# Reading a nanobody–toxin interface through its mutations

The target is a bacterial type II toxin-antitoxin system toxin of the death-on-curing family.

Target sequence: MTEQKEPAWIKKKLAVAIHHELLERHGGARGLRDEKLLESALARPQNLYAYAKPDLCDMAGAYAAGIIRNHPFADGNKRTGFVVAAVFLDSNGVELTATEEEVVAMTQAFAAGDVEESGYTQWLKDKTRPLAPADTPLPKPHQGSAKKKASPRPRRKR

Starting nanobody, numbered sequentially along the chain: AVQLQASGGGFVQPGGSLRLSCAASGFSVGDQSMGWFRQAPGKEREFVSYIRTGDGSTYYADSVKGRFTISRDNSKNTVYLQMNSLRAEDTATYYCAKGSSFIPPTLYYFIHYWGQGTQVTVSS

Here is the predicted structure of the unmutated complex.
């Protein structure tokens, strides 16, 4: 798998959908407190890609840290930030292997300032593995994102 | 390799019962969220039920609550769907799927490991 392929990005509508789903399941006040803070958080991984040579976990860490630090939602920013990172990794062929207990402890430590973003990102690297292909592919499911399957101008890597 | 093998489908009259089984290999069913989805001809795949890793919390689509029960047996590495009070609208191909502990099952684009389906037909 090439490390140079542009990843599938998490768009604002998907981040908001994730937030709503998590709050429906776990309780708390729904809603976007500040749309610009969310947009800023979601731009961080794309900025890393443009100006550095990040791997997928570097960008996933930037998603989580951006949402947790910027606090764009009324409630559930820690959980939403982590799940956005997990969805990003999954969308790009990587799954997390951490336990829920590990996730809670590490994400709380990051939010409290006890762990720096680089330490949080290294933990993600330690707790990921490539998704294995399924033996029997299934029909494509209903899309949950606002964006169509392909971007309007696909990037060619040659 | 992750493999999921769903079985137990068949023909049944309305009001009847079936139990679906999903045998897993390549991972432990107790370590992952596991789910059941279904697809009727010409319709999109829809969520039916899932069981969460860890505490084993269960979730059901509104259309099946009170009639279907998801469970797992870690010693057999198998997930079950007990389907009672079956109706014609339950007719579909049923798929079991390996999920993620962290991704809500209603975002099923992110479920990459599916079994072969088993057909359930409910007709009088």
């Amino acid at each position: 798998m090439t490390e140079q392929k542009e990843p599938a990005w998490i768009k604002k509508k998907l981040a908001v959908a994730i937030h709503h789903e998590l709050l429906e399941r776990h309780g708390g006040a729904r809603g976007l407190r500040d749309e610009k803070l969310l947009e800023s958080a979601l731009a961080r991984p794309q900025n890393l890609y443009a100006y550095a040579k990040p791997d997928l976990c570097d960008m996933a860490g930037a998603y989580a840290a951006g949402i947790i630090r910027n606090h764009p939602f009324a409630d559930g920013n820690k959980r939403t930030g982590f799940v956005v990172a997990a969805v990003f990794l999954d969308s790009n062929g990587v799954e997390l292997t951490a336990t829920e207990e590990e996730v809670v402890a590490m994400t709380q430590a990051f939010a409290a300032g006890d762990v720096e973003e680089s330490g949080y990102t290294q933990w993600l690297k330690d707790k990921t593995r490539p998704l294995a292909p399924a033996d029997t592919p299934l029909p494509k499911p209903h899309q949950g994102s606002a964006k169509k399957k392909a971007s309007p101008r696909p990037r060619r890597k040659r | 390799a992750v493999q999921l093998q769903a079985s137990g489908g068949g023909f049944v009259q309305p009001g009847g019962s079936l139990r679906l089984s999903c045998a897993a290999s390549g991972f432990s069913v107790g370590d992952q969220s596991m789910g059941w989805f279904r697809q009727a001809p010409g319709k999109e795949r829809e969520f039916v039920s899932y069981i969460r890793t860890g505490d084993g919390s269960t979730y059901y689509a509104d259309s099946v609550k009170g009639r279907f029960t998801i469970s797992r047996d870690n010693s057999k590495n198998t997930v079950y769907l007990q389907m009672n009070s079956l109706r014609a609208e339950d007719t579909a191909t049923y798929y079991c799927a390996k999920g993620s502990s962290f991704i809500p099952p209603t975002l099923y684009y992110f479920i990459h490991y599916w079994g072969q389906g088993t057909q359930v037909t409910v007709s009088s």

Every structure and every effect on binding described here comes from computation, not from experiment.

## Trial 1: F102K/Y113V

Both mutations fall in the nanobody's CDR3. F102 nestles among target F82, L96, A98, T99, E100 and V103, while Y113 lies against target L131 and A132 and hydrogen-bonds to the A132 backbone.

The pair is predicted to destabilize the complex, so the starting design remains the incumbent. No reliable pose emerges. Burying lysine's charge in a largely hydrophobic pocket is probably costly, but valine also gives up tyrosine's reach.

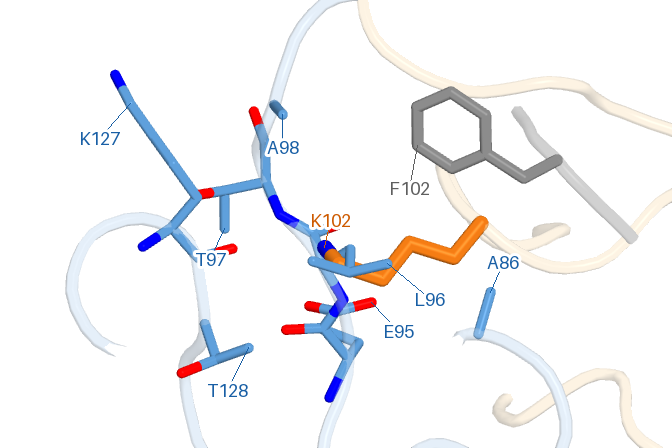
F102K overlaid on the earlier pose near target A86, L96 and A98, with the old side chain gray, the new one orange and target residues blue. Here and below, any dashes link polar atoms that lie close in one sampled model; the text counts only contacts that most of the models share.

## Trial 2: Y109N

Y109 in CDR3 rests on P141, in a target loop. With asparagine there, predicted stability is essentially unchanged, and the incumbent stays. The pose shifts, N109 only grazes target K147, and binder Q3 loses contact with target D135. The ring-on-proline contact seems to contribute little.

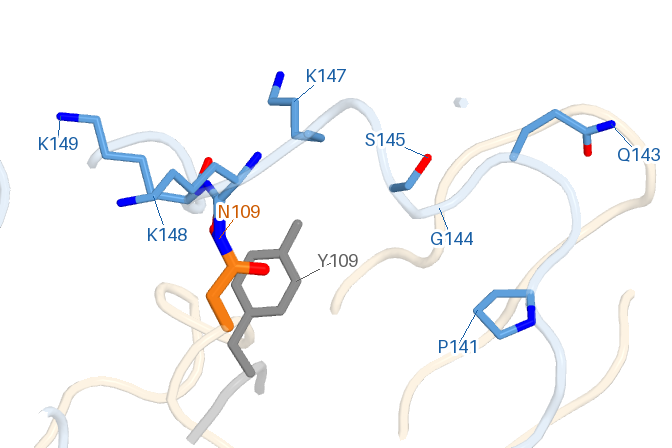
Y109N with target P141, Q143 and K147.

## Trial 3: T106F/Y109S

T106 in CDR3 touches and hydrogen-bonds to E21 on a target helix, and binder Y109 meets target P141. Together the mutations are predicted to destabilize the complex and are dropped. There is no dependable pose to inspect, though phenylalanine cannot supply threonine's hydroxyl, which may matter.

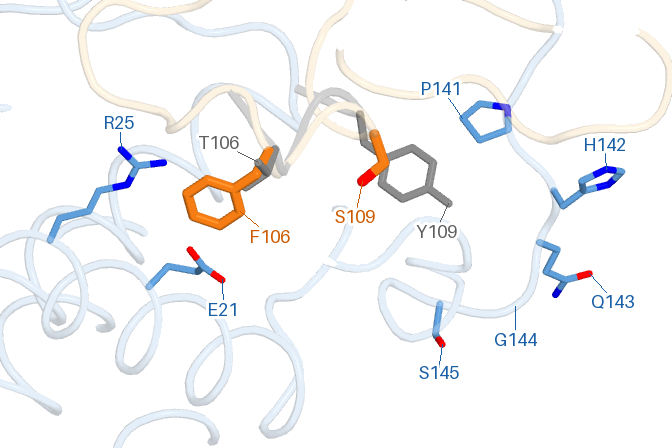
T106F/Y109S with target E21, R25 and P141.

## Trial 4: R52H/I103M

R52 in CDR2 forms a salt bridge with target E100, and I103 in CDR3 sits against target V87 and D90. The prediction is a destabilized complex with uncertain geometry, so the incumbent holds. Histidine, short and mostly neutral, probably cannot keep the bridge, and flexible methionine may fit less snugly than isoleucine.

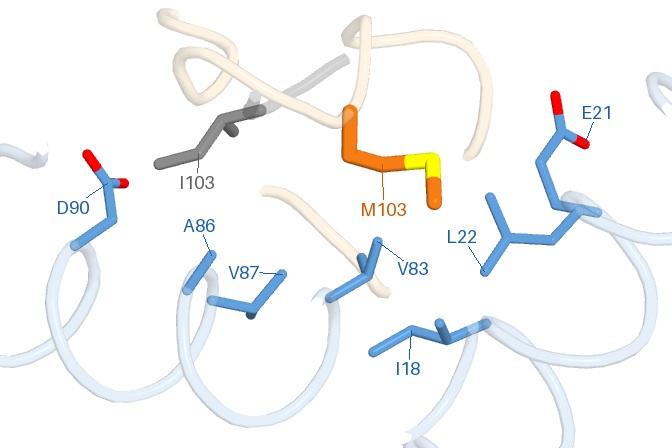
I103M with target V83, A86, V87 and D90.

## Trial 5: P104K/H112Y

In CDR3, P104 leans on target E21, while H112 touches target L131 and hydrogen-bonds to both the side chain and backbone of target D90. This variant is predicted to destabilize the complex and is set aside without a trustworthy pose. Losing proline could loosen the loop, and tyrosine may be too long to reproduce histidine's bonds.

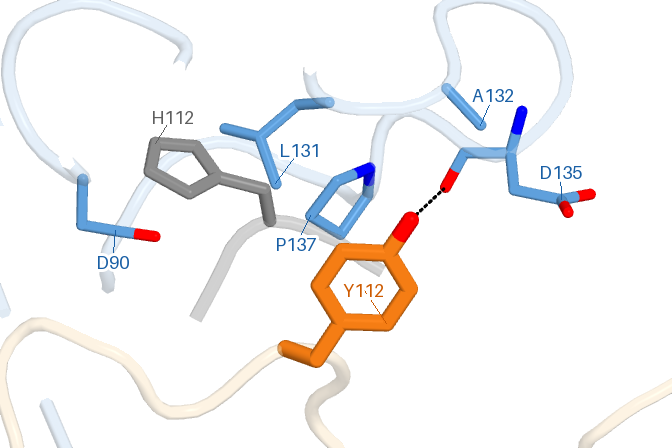
H112Y with target D90, L131 and A132.

## Trial 6: Y109S

Serine alone now replaces the binder tyrosine lying on target P141. The complex is predicted to be about as stable as before, and the incumbent is retained. S109 makes only glancing contact with P141. The ring again looks dispensable, which points toward T106F as the liability in trial 3.

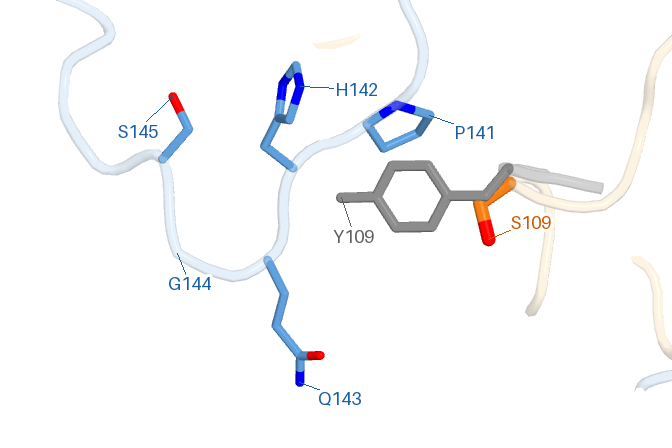
Y109S with target P141, H142 and Q143.

## Trial 7: R52T/I103L

These mutations alter binder R52, which pairs with target E100, and binder I103, which contacts target V87 and D90. They are predicted to destabilize the complex, and neither is kept. The nanobody cannot be placed with confidence. Threonine cannot form a salt bridge, but the change in branching at position 103 could also be responsible.

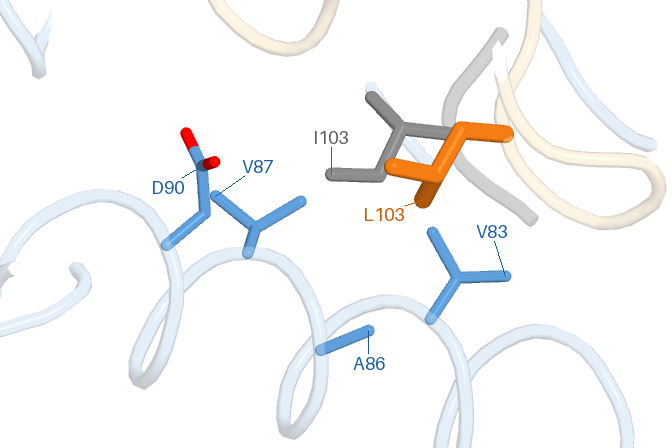
I103L with target V83, A86, V87 and D90.

## Trial 8: Y108I/F110L

In CDR3, Y108 has no consistent target contact, whereas F110 lies against the target's helical residues L14 and V87. The combination is predicted to stabilize the complex and becomes the incumbent.

I108 remains without a steady partner, and L110 keeps the V87 contact. The pose shifts, bringing framework A1 onto target D135 and framework R45 onto target P141. Smaller side chains may let the loop settle better, though neither mutation can be credited alone.

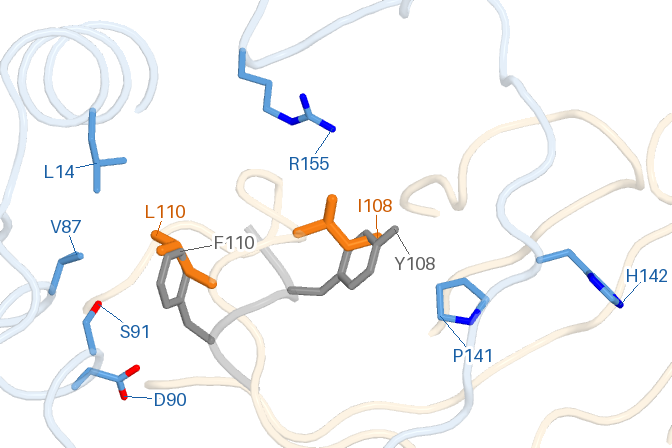
Y108I/F110L with target L14, V87, D90 and P141.

## Trial 9: Q32Y/Y109S

Q32 in CDR1 only brushes target E95 and R129, and in the incumbent's pose binder Y109 rests on target L14. Predicted to stabilize the complex, both mutations are carried forward.

Y32 hydrogen-bonds to E95 and R129, both on target strands. S109 has no lasting contact, and framework R45 and Y95 come away from target P141 and P139, respectively. Tyrosine's longer reach at position 32 is a plausible explanation, since Y109S alone was neutral, although that was in a different background.

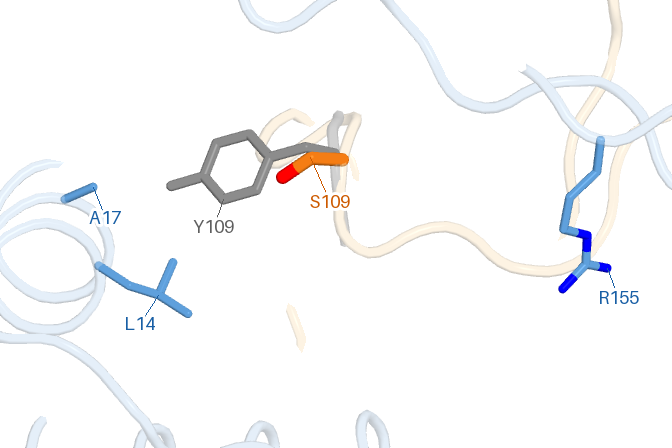
Y109S with target L14, A17 and R155.

## Trial 10: L110I

Binder L110 now touches both target L14 and V87. Swapping it for its isomer is predicted to destabilize the complex severely, so leucine stays. No credible pose is available to explain this. Branching closer to the backbone may crowd the loop, a problem that neither leucine nor phenylalanine would present.

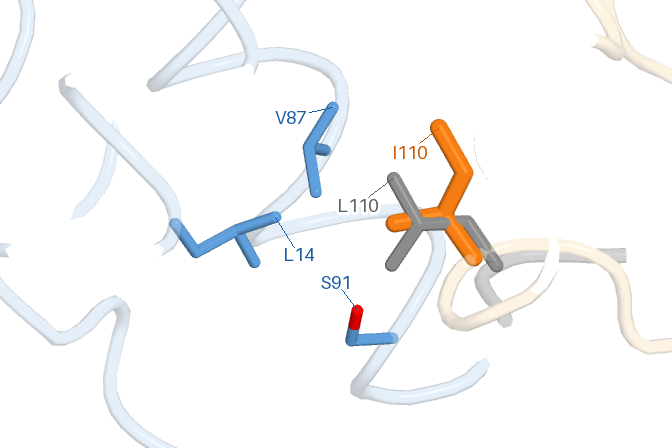
L110I with target L14, V87 and S91.

## Trial 11: Y113F

Binder Y113 lies along target A132 and A134 and hydrogen-bonds to the A132 backbone. Removing just its hydroxyl is predicted to destabilize the complex greatly, and the incumbent stands. The variant's pose is unresolved, but the result suggests that the hydroxyl helps pin this target loop in a way the ring alone cannot.

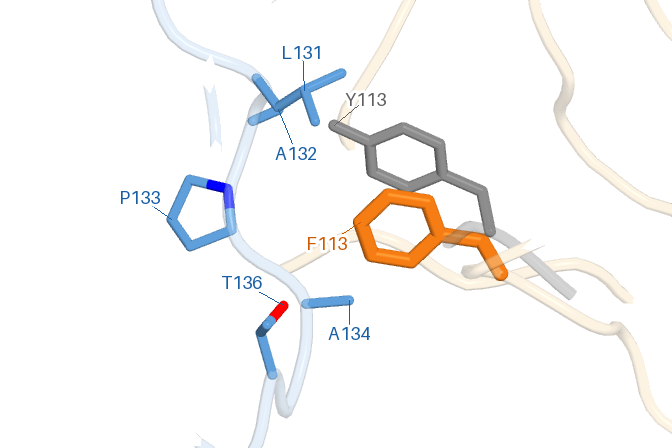
Y113F with target L131, A132 and A134.

## Trial 12: G99L

G99, near the start of CDR3, makes no persistent contact with the target. Leucine here is predicted to stabilize the complex and joins the incumbent. L99 has no persistent contact either, and binder L110 loses its touch on target L14, so the contacts do not explain the gain. Replacing glycine may restrict the loop's flexibility.

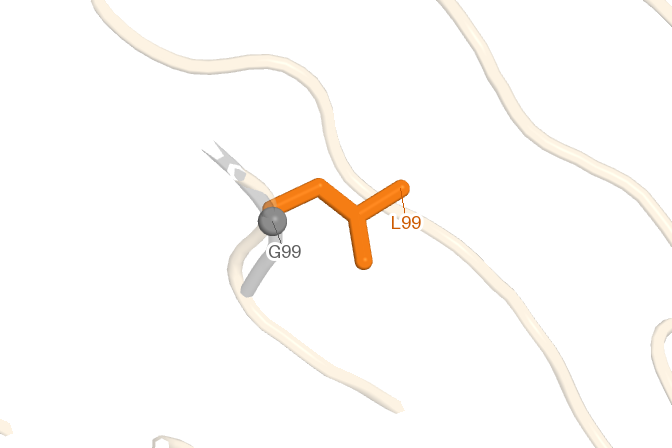
G99L, with no target residue close enough to be drawn.

## Trial 13: P104Y

Binder P104 sits against target E21 and L22. Tyrosine is predicted to destabilize the complex and is not adopted.

Y104 keeps both contacts and adds target R25. In the shifted pose, binder S100 and S101 hydrogen-bond to target D90 and the L96 backbone, respectively, and binder F102 reaches target A86. These additions do not account for the loss. Proline's hold on the loop's shape may be worth more, which would also fit trial 5.

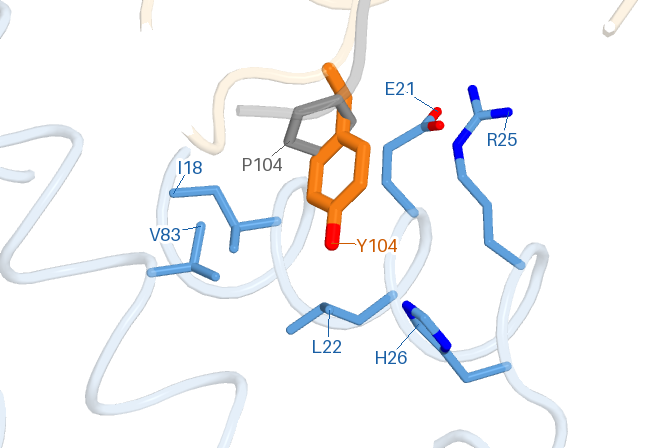
P104Y with target E21, L22 and R25.

## Trial 14: Y113L

Leucine replaces the binder tyrosine that contacts target A134 and bonds to the A132 backbone. The predicted effect is to destabilize the complex, so tyrosine remains. L113 finds no steady partner, and the pose moves, with binder Y32 settling against target E95. As with phenylalanine, hydrophobicity alone seems insufficient here.

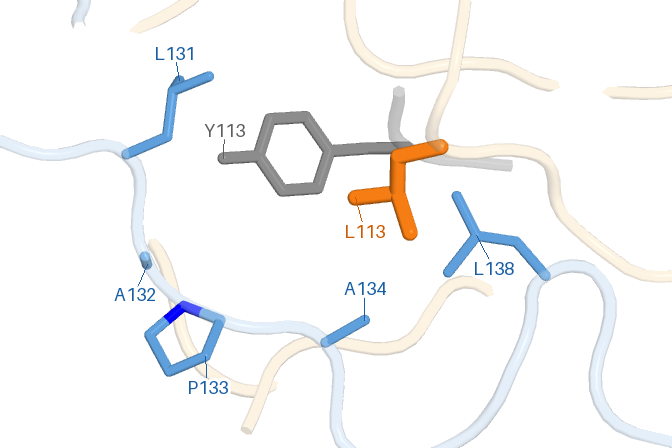
Y113L with target L131, A132 and A134.

## Trial 15: R52K

Binder R52, the salt-bridge partner of target E100, now changes on its own. Lysine is predicted to stabilize the complex, giving a new incumbent. K52 preserves the bridge, so the contacts show no clear reason for the advantage. Its slimmer side chain may deliver the positive charge more comfortably.

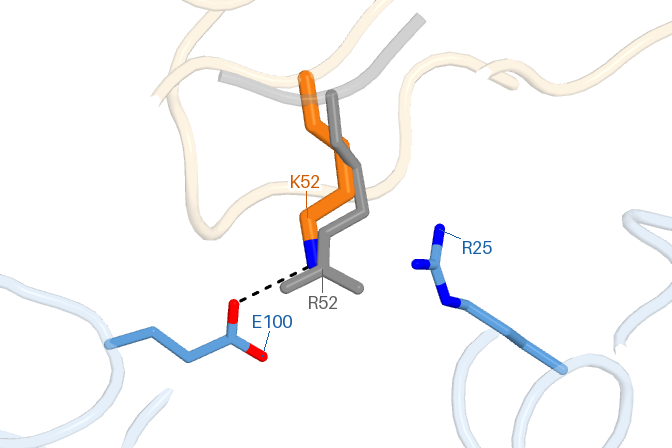
R52K with target R25 and E100.

## Trial 16: F102Y/L107I

In CDR3, F102 is lodged against target F82, L96 and V103, and L107 meets target I18 and E21. The double mutation is predicted to destabilize the complex and is discarded.

Although the pose shifts, both positions keep their partners. Y102 adds a hydrogen bond to the target's A98 backbone, and I107 adds contact with target A17. Burying a hydroxyl may cost more than that bond returns, or isoleucine may strain the loop. This pair cannot distinguish the two.

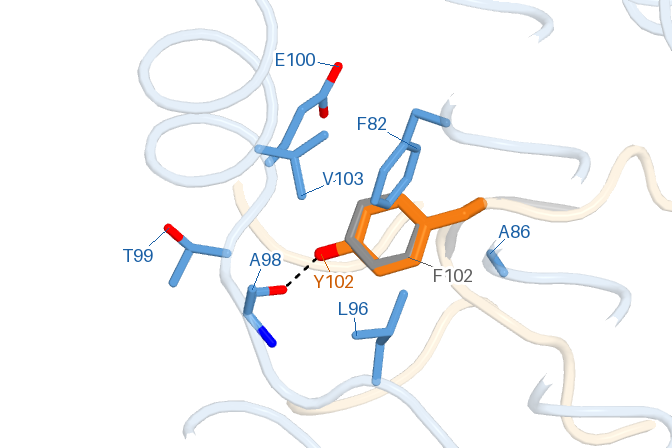
F102Y with target F82, L96, A98 and V103.

## Trial 17: T106F

Binder T106 hydrogen-bonds to target E21. Phenylalanine by itself is predicted to destabilize the complex strongly, leaving the incumbent in place.

F106 lies across target A17, I18 and E21 without that bond. As the pose shifts, binder I103, P104 and L107 gain contacts with target A86, V83 and L14, respectively. However, framework V2 loses its backbone hydrogen bonds to target P133 and D135, and framework Q3 leaves D135. The bulky ring appears to buy hydrophobic contact at the expense of polar anchors, both near and distant.

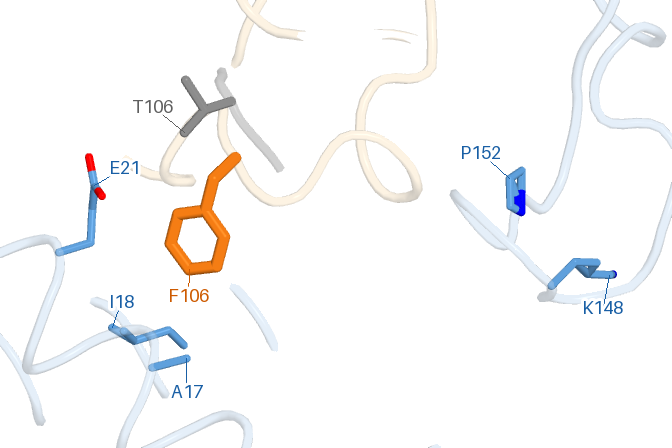
T106F with target A17, I18 and E21.

## The best design

The best variant is that of trial 15, which carries Q32Y/R52K/G99L/Y108I/Y109S/F110L. It is predicted to form a far more stable complex than the starting design, and its interface is modelled with confidence.

Final sequence: AVQLQASGGGFVQPGGSLRLSCAASGFSVGDYSMGWFRQAPGKEREFVSYIKTGDGSTYYADSVKGRFTISRDNSKNTVYLQMNSLRAEDTATYYCAKLSSFIPPTLISLIHYWGQGTQVTVSS

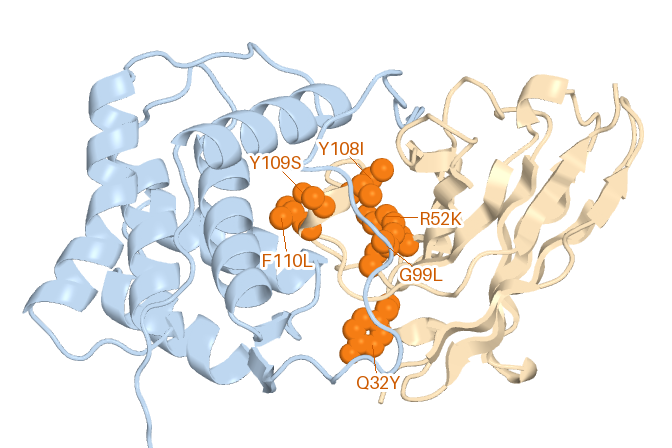
The whole final complex, with the target pale blue, the nanobody pale orange and side chains that differ from the start as orange spheres.

## What this target wants from a binder

The predictions favor a closely fitted hydrophobic CDR3. Binder F102 occupies the pocket of target F82, L96 and V103, binder I103 and L110 cover target V87, and binder P104 and L107 lie along the helix bearing target I18, E21 and L22.

Around this core they favor polar anchors: T106 to target E21, H112 to target D90, Y113 to the target's A132 backbone, Y32 to target E95 and R129, and a positive charge at 52, preferably lysine, to target E100. In the final model, binder Y50 and Y59 also engage target R25, while the nanobody's N-terminus and W114 hold the target loop from P133 to P139, though no trial mutates these. Position 109 needs no ring, and leucine is preferred over glycine at 99.

The predictions argue most strongly against isoleucine at 110 and phenylalanine at 106 or 113. They also disfavor leucine at 113 and tyrosine at 104. Changes at 102, 103, 107 and 112 fare poorly too, but are seen only in pairs. Extra contact is not a dependable gain when it costs an anchoring hydrogen bond or a loop-shaping proline.